# Side-chain swaps in a minibinder against a bacterial methyltransferase domain

A tryptophan stood out at the binding site, touched by five side chains from two binder helices. It belonged to the target, a methyltransferase type 12 domain-containing protein from Alphaproteobacteria. All structures and binding outcomes here were computed, not measured.

Target sequence: MNPKNTRREKATIDTARENPADLYDKDYYANGCTTGGYDQYGRHPTWLNFFGRIARTIKRRYAPRTAVDVGCAYGLLVESLCDLGIDAYGYDVSPYAISNARQDMVERLKVHSILEPIPLRNGQKYDLAICIEVLEHIPPEQADLALDNLCNASDMILFSSSPDDFDEPTHFNVLPIAEWQRLFALRGFSPIADSKASFVAPQAFVVSRGGKSLGWFERTKRRLIG

Starting 80-residue binder: MGGYAERARRNKRRLARMRRAIRRLPPGSPEARAIRARARRYVFESFLLMLRIGGSPEARAELEDDVRAIEDYIFEVFAE

That tryptophan, Trp47, lay in an aromatic patch with the target's Phe50, Phe51 and Tyr74. The binder's second helix covered the patch with Val43, Phe44, Phe47, Met50 and Leu51, while its third added Glu71 and Ile74. The binder's Arg7 and Arg41 paired with an acidic target loop.

Each candidate carried several binder swaps and was compared with the reference, the best design so far, initially the starting binder. Swaps were carried forward only when a candidate became the reference.

1. Introduced into the reference, glycine 54 to tyrosine, aspartate 72 to arginine and phenylalanine 75 to arginine produced a large loss in predicted binding. Gly54, in the second helix, had made a backbone hydrogen bond to target Tyr96; Tyr54 instead leaned on target Tyr41, and the binder shifted. Neither arginine found a firm partner.

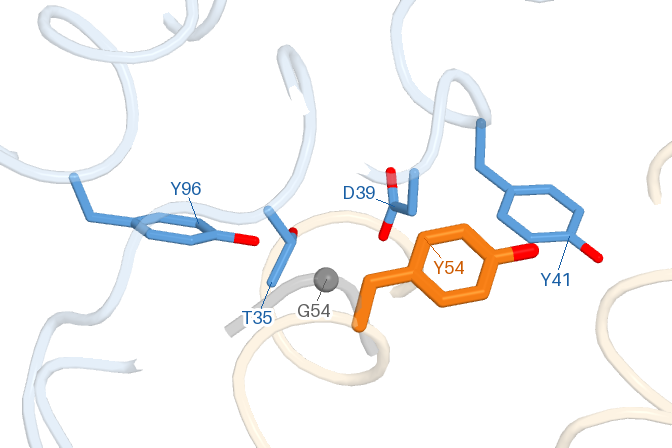
Glycine 54 (gray, overlaid) to tyrosine (orange), with target residues including Tyr41 and Tyr96 in blue. Only one of the repeated predictions is pictured each time, with dashes for its possible hydrogen bonds; the text counts only contacts that most of the models share.

2. With the reference as the baseline, glycine 28 to alanine, arginine 33 to tyrosine and phenylalanine 75 to histidine sharply lowered predicted affinity. The binder could not be placed reliably. Of the original residues, only Phe75 even grazed the target, so the contacts did not explain the loss.

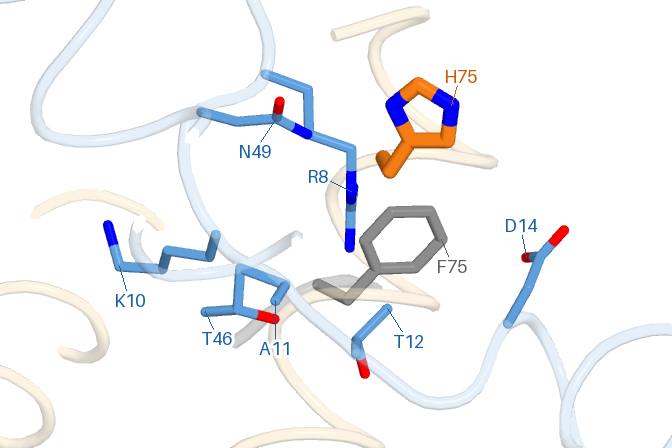
Phenylalanine 75 to histidine, overlaid on the reference pose near target Thr46 and Asn49.

3. Swapping arginine 33 to isoleucine and leucine 48 to tyrosine greatly destabilized the modelled complex. Tyr48 rested against target His137, which leucine had only brushed, while position 33 stayed out of contact. The binder shifted and its Met50 left target Gly42, small changes for so large a loss.

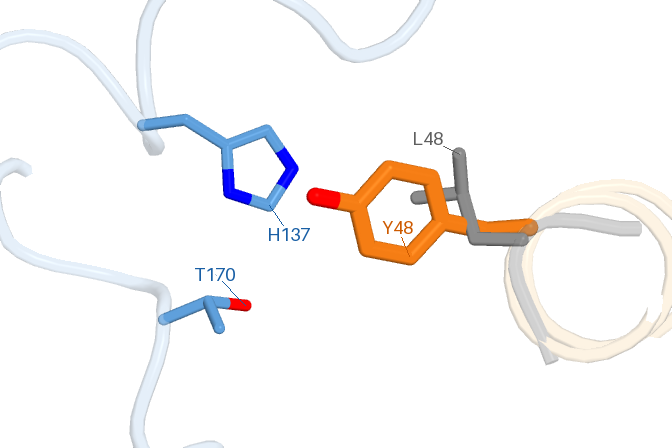
Leucine 48 to tyrosine, overlaid beside target His137 and Thr170.

4. In predicted binding, the candidate with glycine 2 to methionine, phenylalanine 47 to methionine and glutamate 76 to tyrosine was severely impaired. No dependable complex emerged. Only Phe47 had touched the target, at Trp47, Phe51, Ala73 and Leu76, and flexible methionine may have replaced its flat ring poorly.

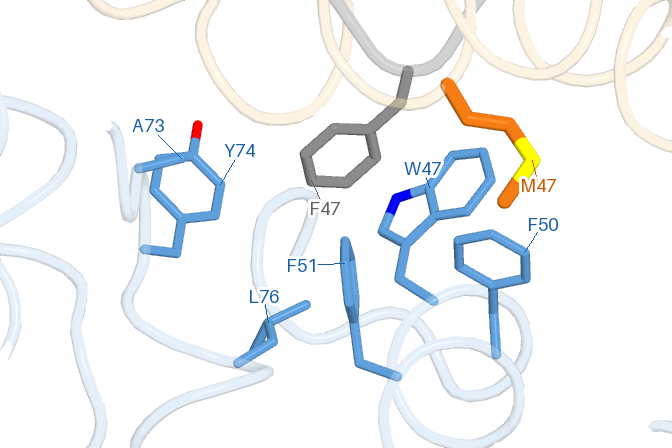
Phenylalanine 47 to methionine, among target Trp47, Phe51 and Leu76.

5. Predicted binding with glutamate 45 to glutamine and glutamate 71 to serine trailed far behind that of the reference. Gln45 turned a like-charge encounter with target Asp165 into a hydrogen bond. Short Ser71, however, surrendered glutamate's packing and hydrogen bonds around target His44, Thr46 and Trp47, which perhaps outweighed that relief.

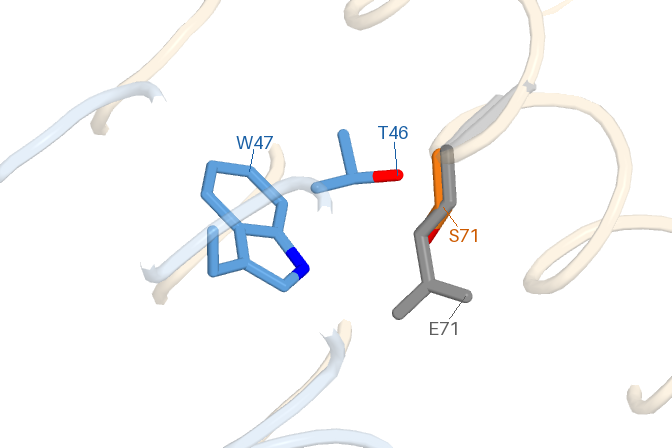
Glutamate 71 to serine, overlaid beside target Thr46 and Trp47.

6. Introducing proline 30 to phenylalanine, leucine 48 to histidine and glutamate 64 to isoleucine produced a steep loss in computed binding. His48 hydrogen-bonded to the backbone of target Glu133, and position 30 made no contact. The third helix may have loosened, since position 64 lost target Tyr38 and binder Glu71 lost its bond to target Thr46.

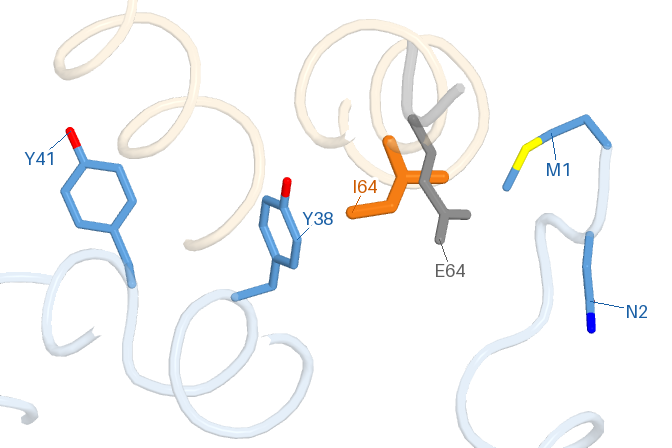
Glutamate 64 to isoleucine, near target Tyr38 and Tyr41.

7. Against the reference, glutamate 71 to tryptophan and glutamate 76 to tryptophan greatly lowered expected affinity. The binder's placement became uncertain. Glu76 had lacked a steady partner, but Glu71 had fitted against target His44 and Trp47, where a rigid double ring may have been too bulky.

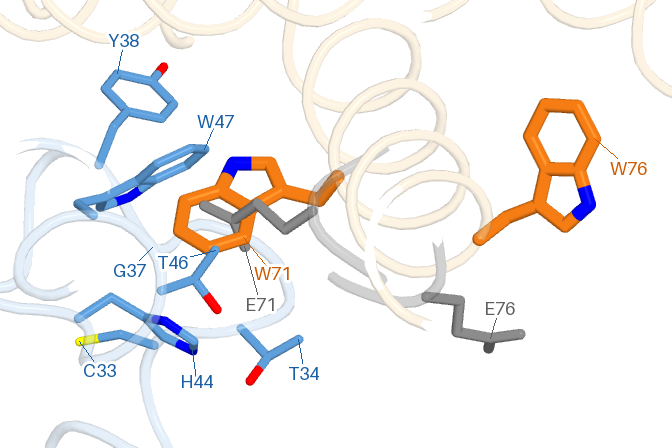
Glutamates 71 and 76 to tryptophan, with target His44, Thr46 and Trp47.

8. Together, isoleucine 53 to lysine, glutamate 76 to isoleucine and phenylalanine 78 to tryptophan strongly destabilized the predicted complex, leaving its geometry unsettled. Only Ile53 had made steady contact, against target Tyr41. Charged lysine possibly suited that ring less than a branched hydrocarbon did.

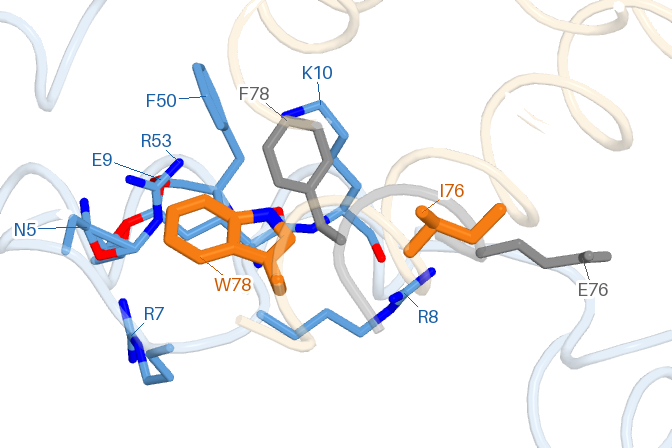
Phenylalanine 78 to tryptophan and glutamate 76 to isoleucine, overlaid on the reference pose with target Phe50 and Arg53.

9. In modelled binding, the candidate with arginine 23 to tyrosine and glutamate 76 to proline was badly impaired. It had no trustworthy placement, although neither original residue had held the target. Proline lacks the backbone hydrogen that helices use and may have disturbed the third helix.

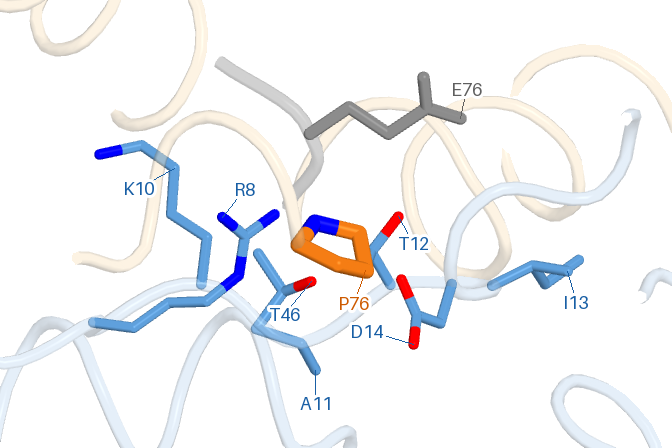
Glutamate 76 to proline, overlaid on the reference pose with target Lys10 and Thr46.

10. Computed binding with arginine 41 to asparagine, arginine 60 to phenylalanine and isoleucine 74 to glutamine fell far short of the reference's. No clear arrangement emerged. The original residues had supplied, respectively, a salt bridge to target Asp164, packing against target Tyr38, and nonpolar cover for target Thr46 and Trp47. Any of these could have mattered.

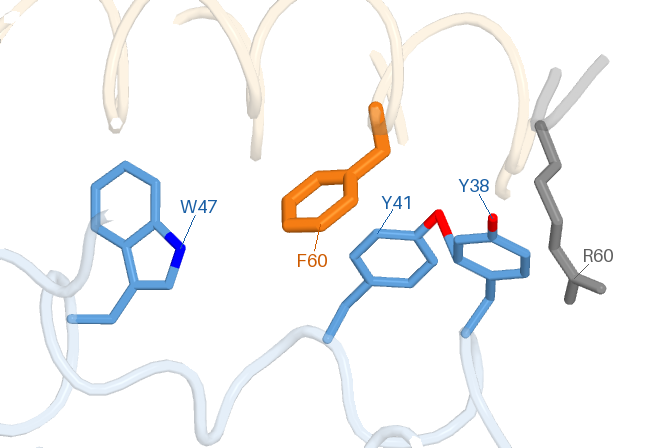
Arginine 60 to phenylalanine, overlaid on the reference pose near target Tyr38 and Tyr41.

11. Placed in the reference, phenylalanine 44 to isoleucine, isoleucine 53 to methionine and arginine 60 to tyrosine produced a heavy loss in predicted binding. The new contacts were indeterminate. Phe44 had occupied a pocket of target Phe50, Phe51, Ile54, Ile132, Glu133 and Val200, which isoleucine probably underfilled, though the other swaps also altered contacting residues.

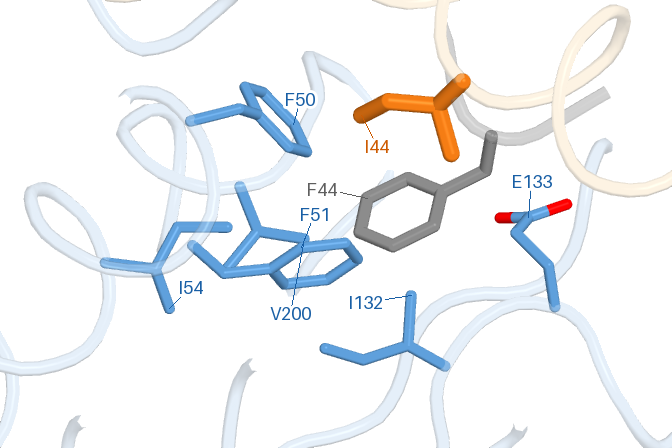
Phenylalanine 44 to isoleucine, overlaid on the reference pose among target Phe50, Phe51 and Ile132.

12. Relative to the reference, glutamate 45 to glutamine, phenylalanine 47 to serine and glutamate 64 to proline lowered modelled affinity drastically. The binder found no convincing position. Serine removed the ring that had met target Trp47 and Phe51, and proline may also have bent the third helix.

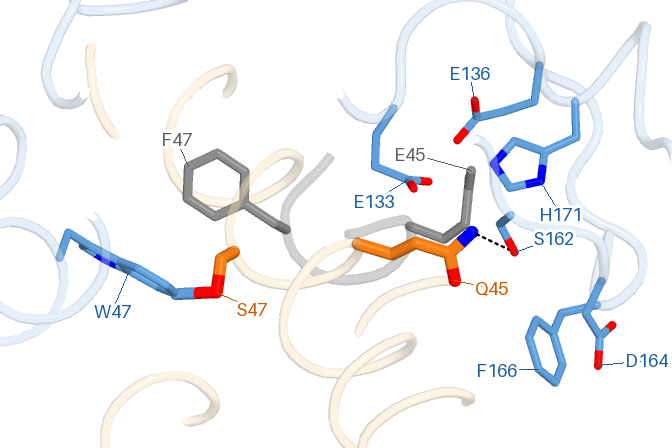
Glutamate 45 to glutamine and phenylalanine 47 to serine, with target Trp47, Glu133 and Asp164.

13. Swapping phenylalanine 44 to arginine and phenylalanine 75 to arginine severely destabilized the computed complex, and no reliable structure resulted. Phe75 had merely skimmed target Thr46, so the likelier cause was the cost of burying a charge in the largely nonpolar pocket that had held binder Phe44.

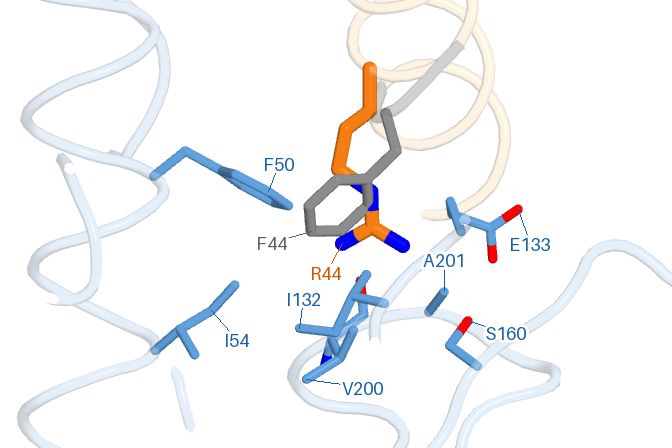
Phenylalanine 44 to arginine, overlaid on the reference pose among target Phe50, Ile132 and Glu133.

14. In predicted binding, the candidate with phenylalanine 47 to tyrosine and glutamate 64 to tyrosine was impaired. Tyr47 kept the old ring's partners and added target Tyr74, Tyr64 retained target Tyr38, and binder Arg10 gained a salt bridge to target Asp167 as the pose shifted. These contacts did not explain the decline, though burying a hydroxyl may have been costly.

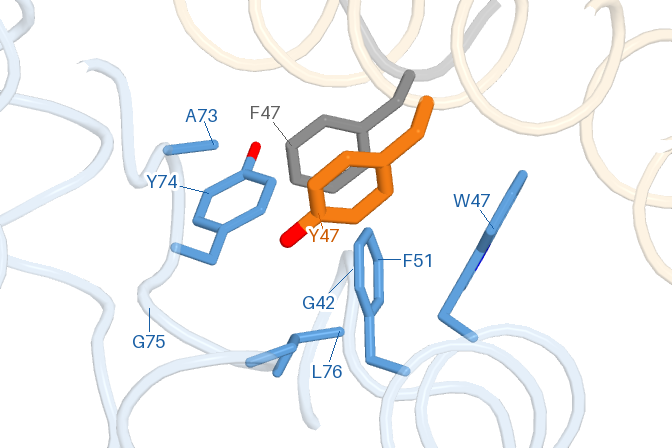
Phenylalanine 47 to tyrosine, among target Trp47, Phe51 and Tyr74.

15. Expected binding with phenylalanine 47 to glutamine, glutamate 64 to phenylalanine and isoleucine 74 to glutamate trailed the reference's by a wide margin. The bound orientation was unresolved. Binder Phe47 and Ile74 had both covered target Trp47, and polar replacements presumably suited its ring poorly.

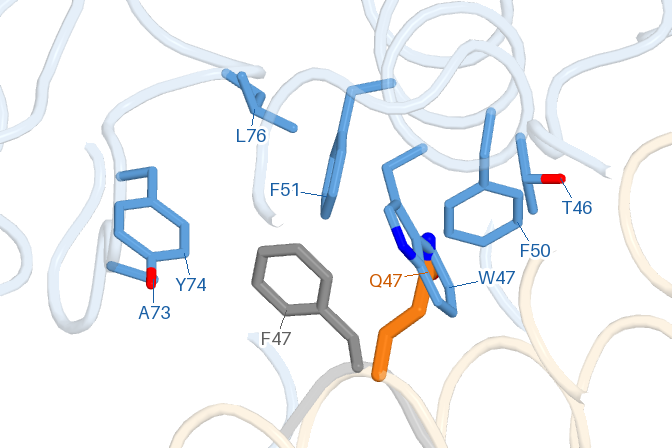
Phenylalanine 47 to glutamine, overlaid on the reference pose among target Trp47, Phe51 and Leu76.

16. Introduced together, arginine 40 to methionine, arginine 60 to glutamate and phenylalanine 78 to asparagine produced a large loss in modelled binding. Arg40 had lain against target Phe199 and Val200, and Arg60 against target Tyr38, while Phe78 had no steady partner. Without a credible new structure, the cause remained unclear.

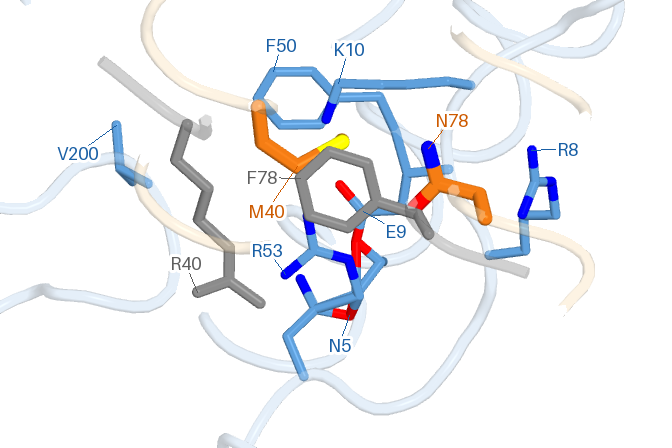
Arginine 40 to methionine and phenylalanine 78 to asparagine, overlaid on the reference pose with target Phe50, Arg53 and Val200.

17. With the reference as the baseline, arginine 40 to leucine, phenylalanine 44 to tryptophan and leucine 48 to arginine raised predicted affinity. Leu40 settled against target Phe50 and Ala201. Trp44 kept most of the pocket contacts and hydrogen-bonded to the backbone of target Val200, as a phenylalanine ring cannot. Arg48 hydrogen-bonded to target His137, and in the shifted pose binder Arg52 reached target Glu168 and Thr170. No swap could be credited alone, and all three entered the new reference.

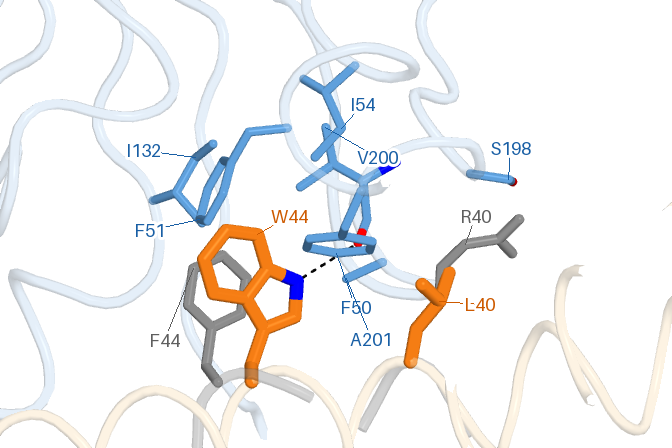
Phenylalanine 44 to tryptophan and arginine 40 to leucine, overlaid among target Phe50, Val200 and Ala201.

18. Swapping alanine 37 to glutamate and glutamate 71 to leucine stabilized the modelled complex relative to the new reference. Ala37 had hardly reached target Pro202, whereas Glu37 lay against target Ser198. Leu71 gave up the hydrogen bond to target Trp47 but kept the other contacts and added target Gln40, suggesting that fit mattered more than charge. As the binder shifted, its Ile53 and Val67 met target Tyr41 and its Phe78 met target Phe50, while its Met50 lost a backbone hydrogen bond to target Tyr41 and contact with target Gly42. Both swaps were kept.

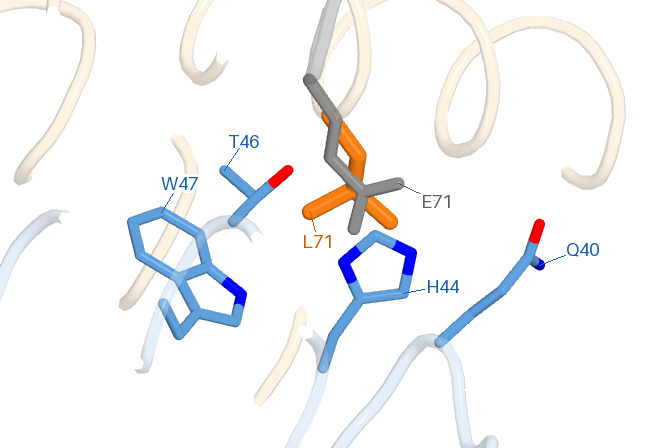
Glutamate 71 to leucine, beside target Gln40, His44, Thr46 and Trp47.

The best design overall was candidate 18, which carried Glu37, Leu40, Trp44, Arg48 and Leu71 and was predicted to bind far better than the starting binder.

Final sequence: MGGYAERARRNKRRLARMRRAIRRLPPGSPEARAIRERALRYVWESFRLMLRIGGSPEARAELEDDVRAILDYIFEVFAE

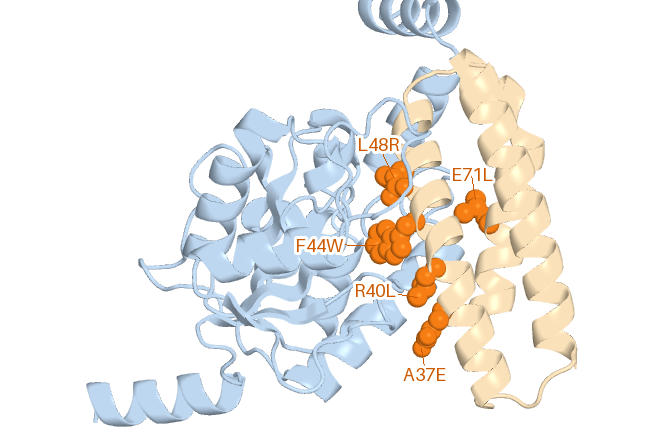
The final complex, with the target pale blue, the binder pale orange and the side chains that differ from the start as orange spheres.

The predictions favored two aromatic anchors on the binder's second helix: tryptophan at 44, for packing and a backbone hydrogen bond, and phenylalanine at 47, against target Trp47 and Phe51. Around them, they favored medium-sized nonpolar side chains at binder positions 40, 53, 71 and 74, with glycine retained at 54. At the polar rim they favored arginines at 41 and 48, which in the final model formed salt bridges with target Asp164 and Glu133.

The predictions disfavored candidates with smaller or more polar anchors, serine or tryptophan at 71, polar residues at 74, or proline in the third helix. Because swaps always came in groups, each of these preferences remained an inference.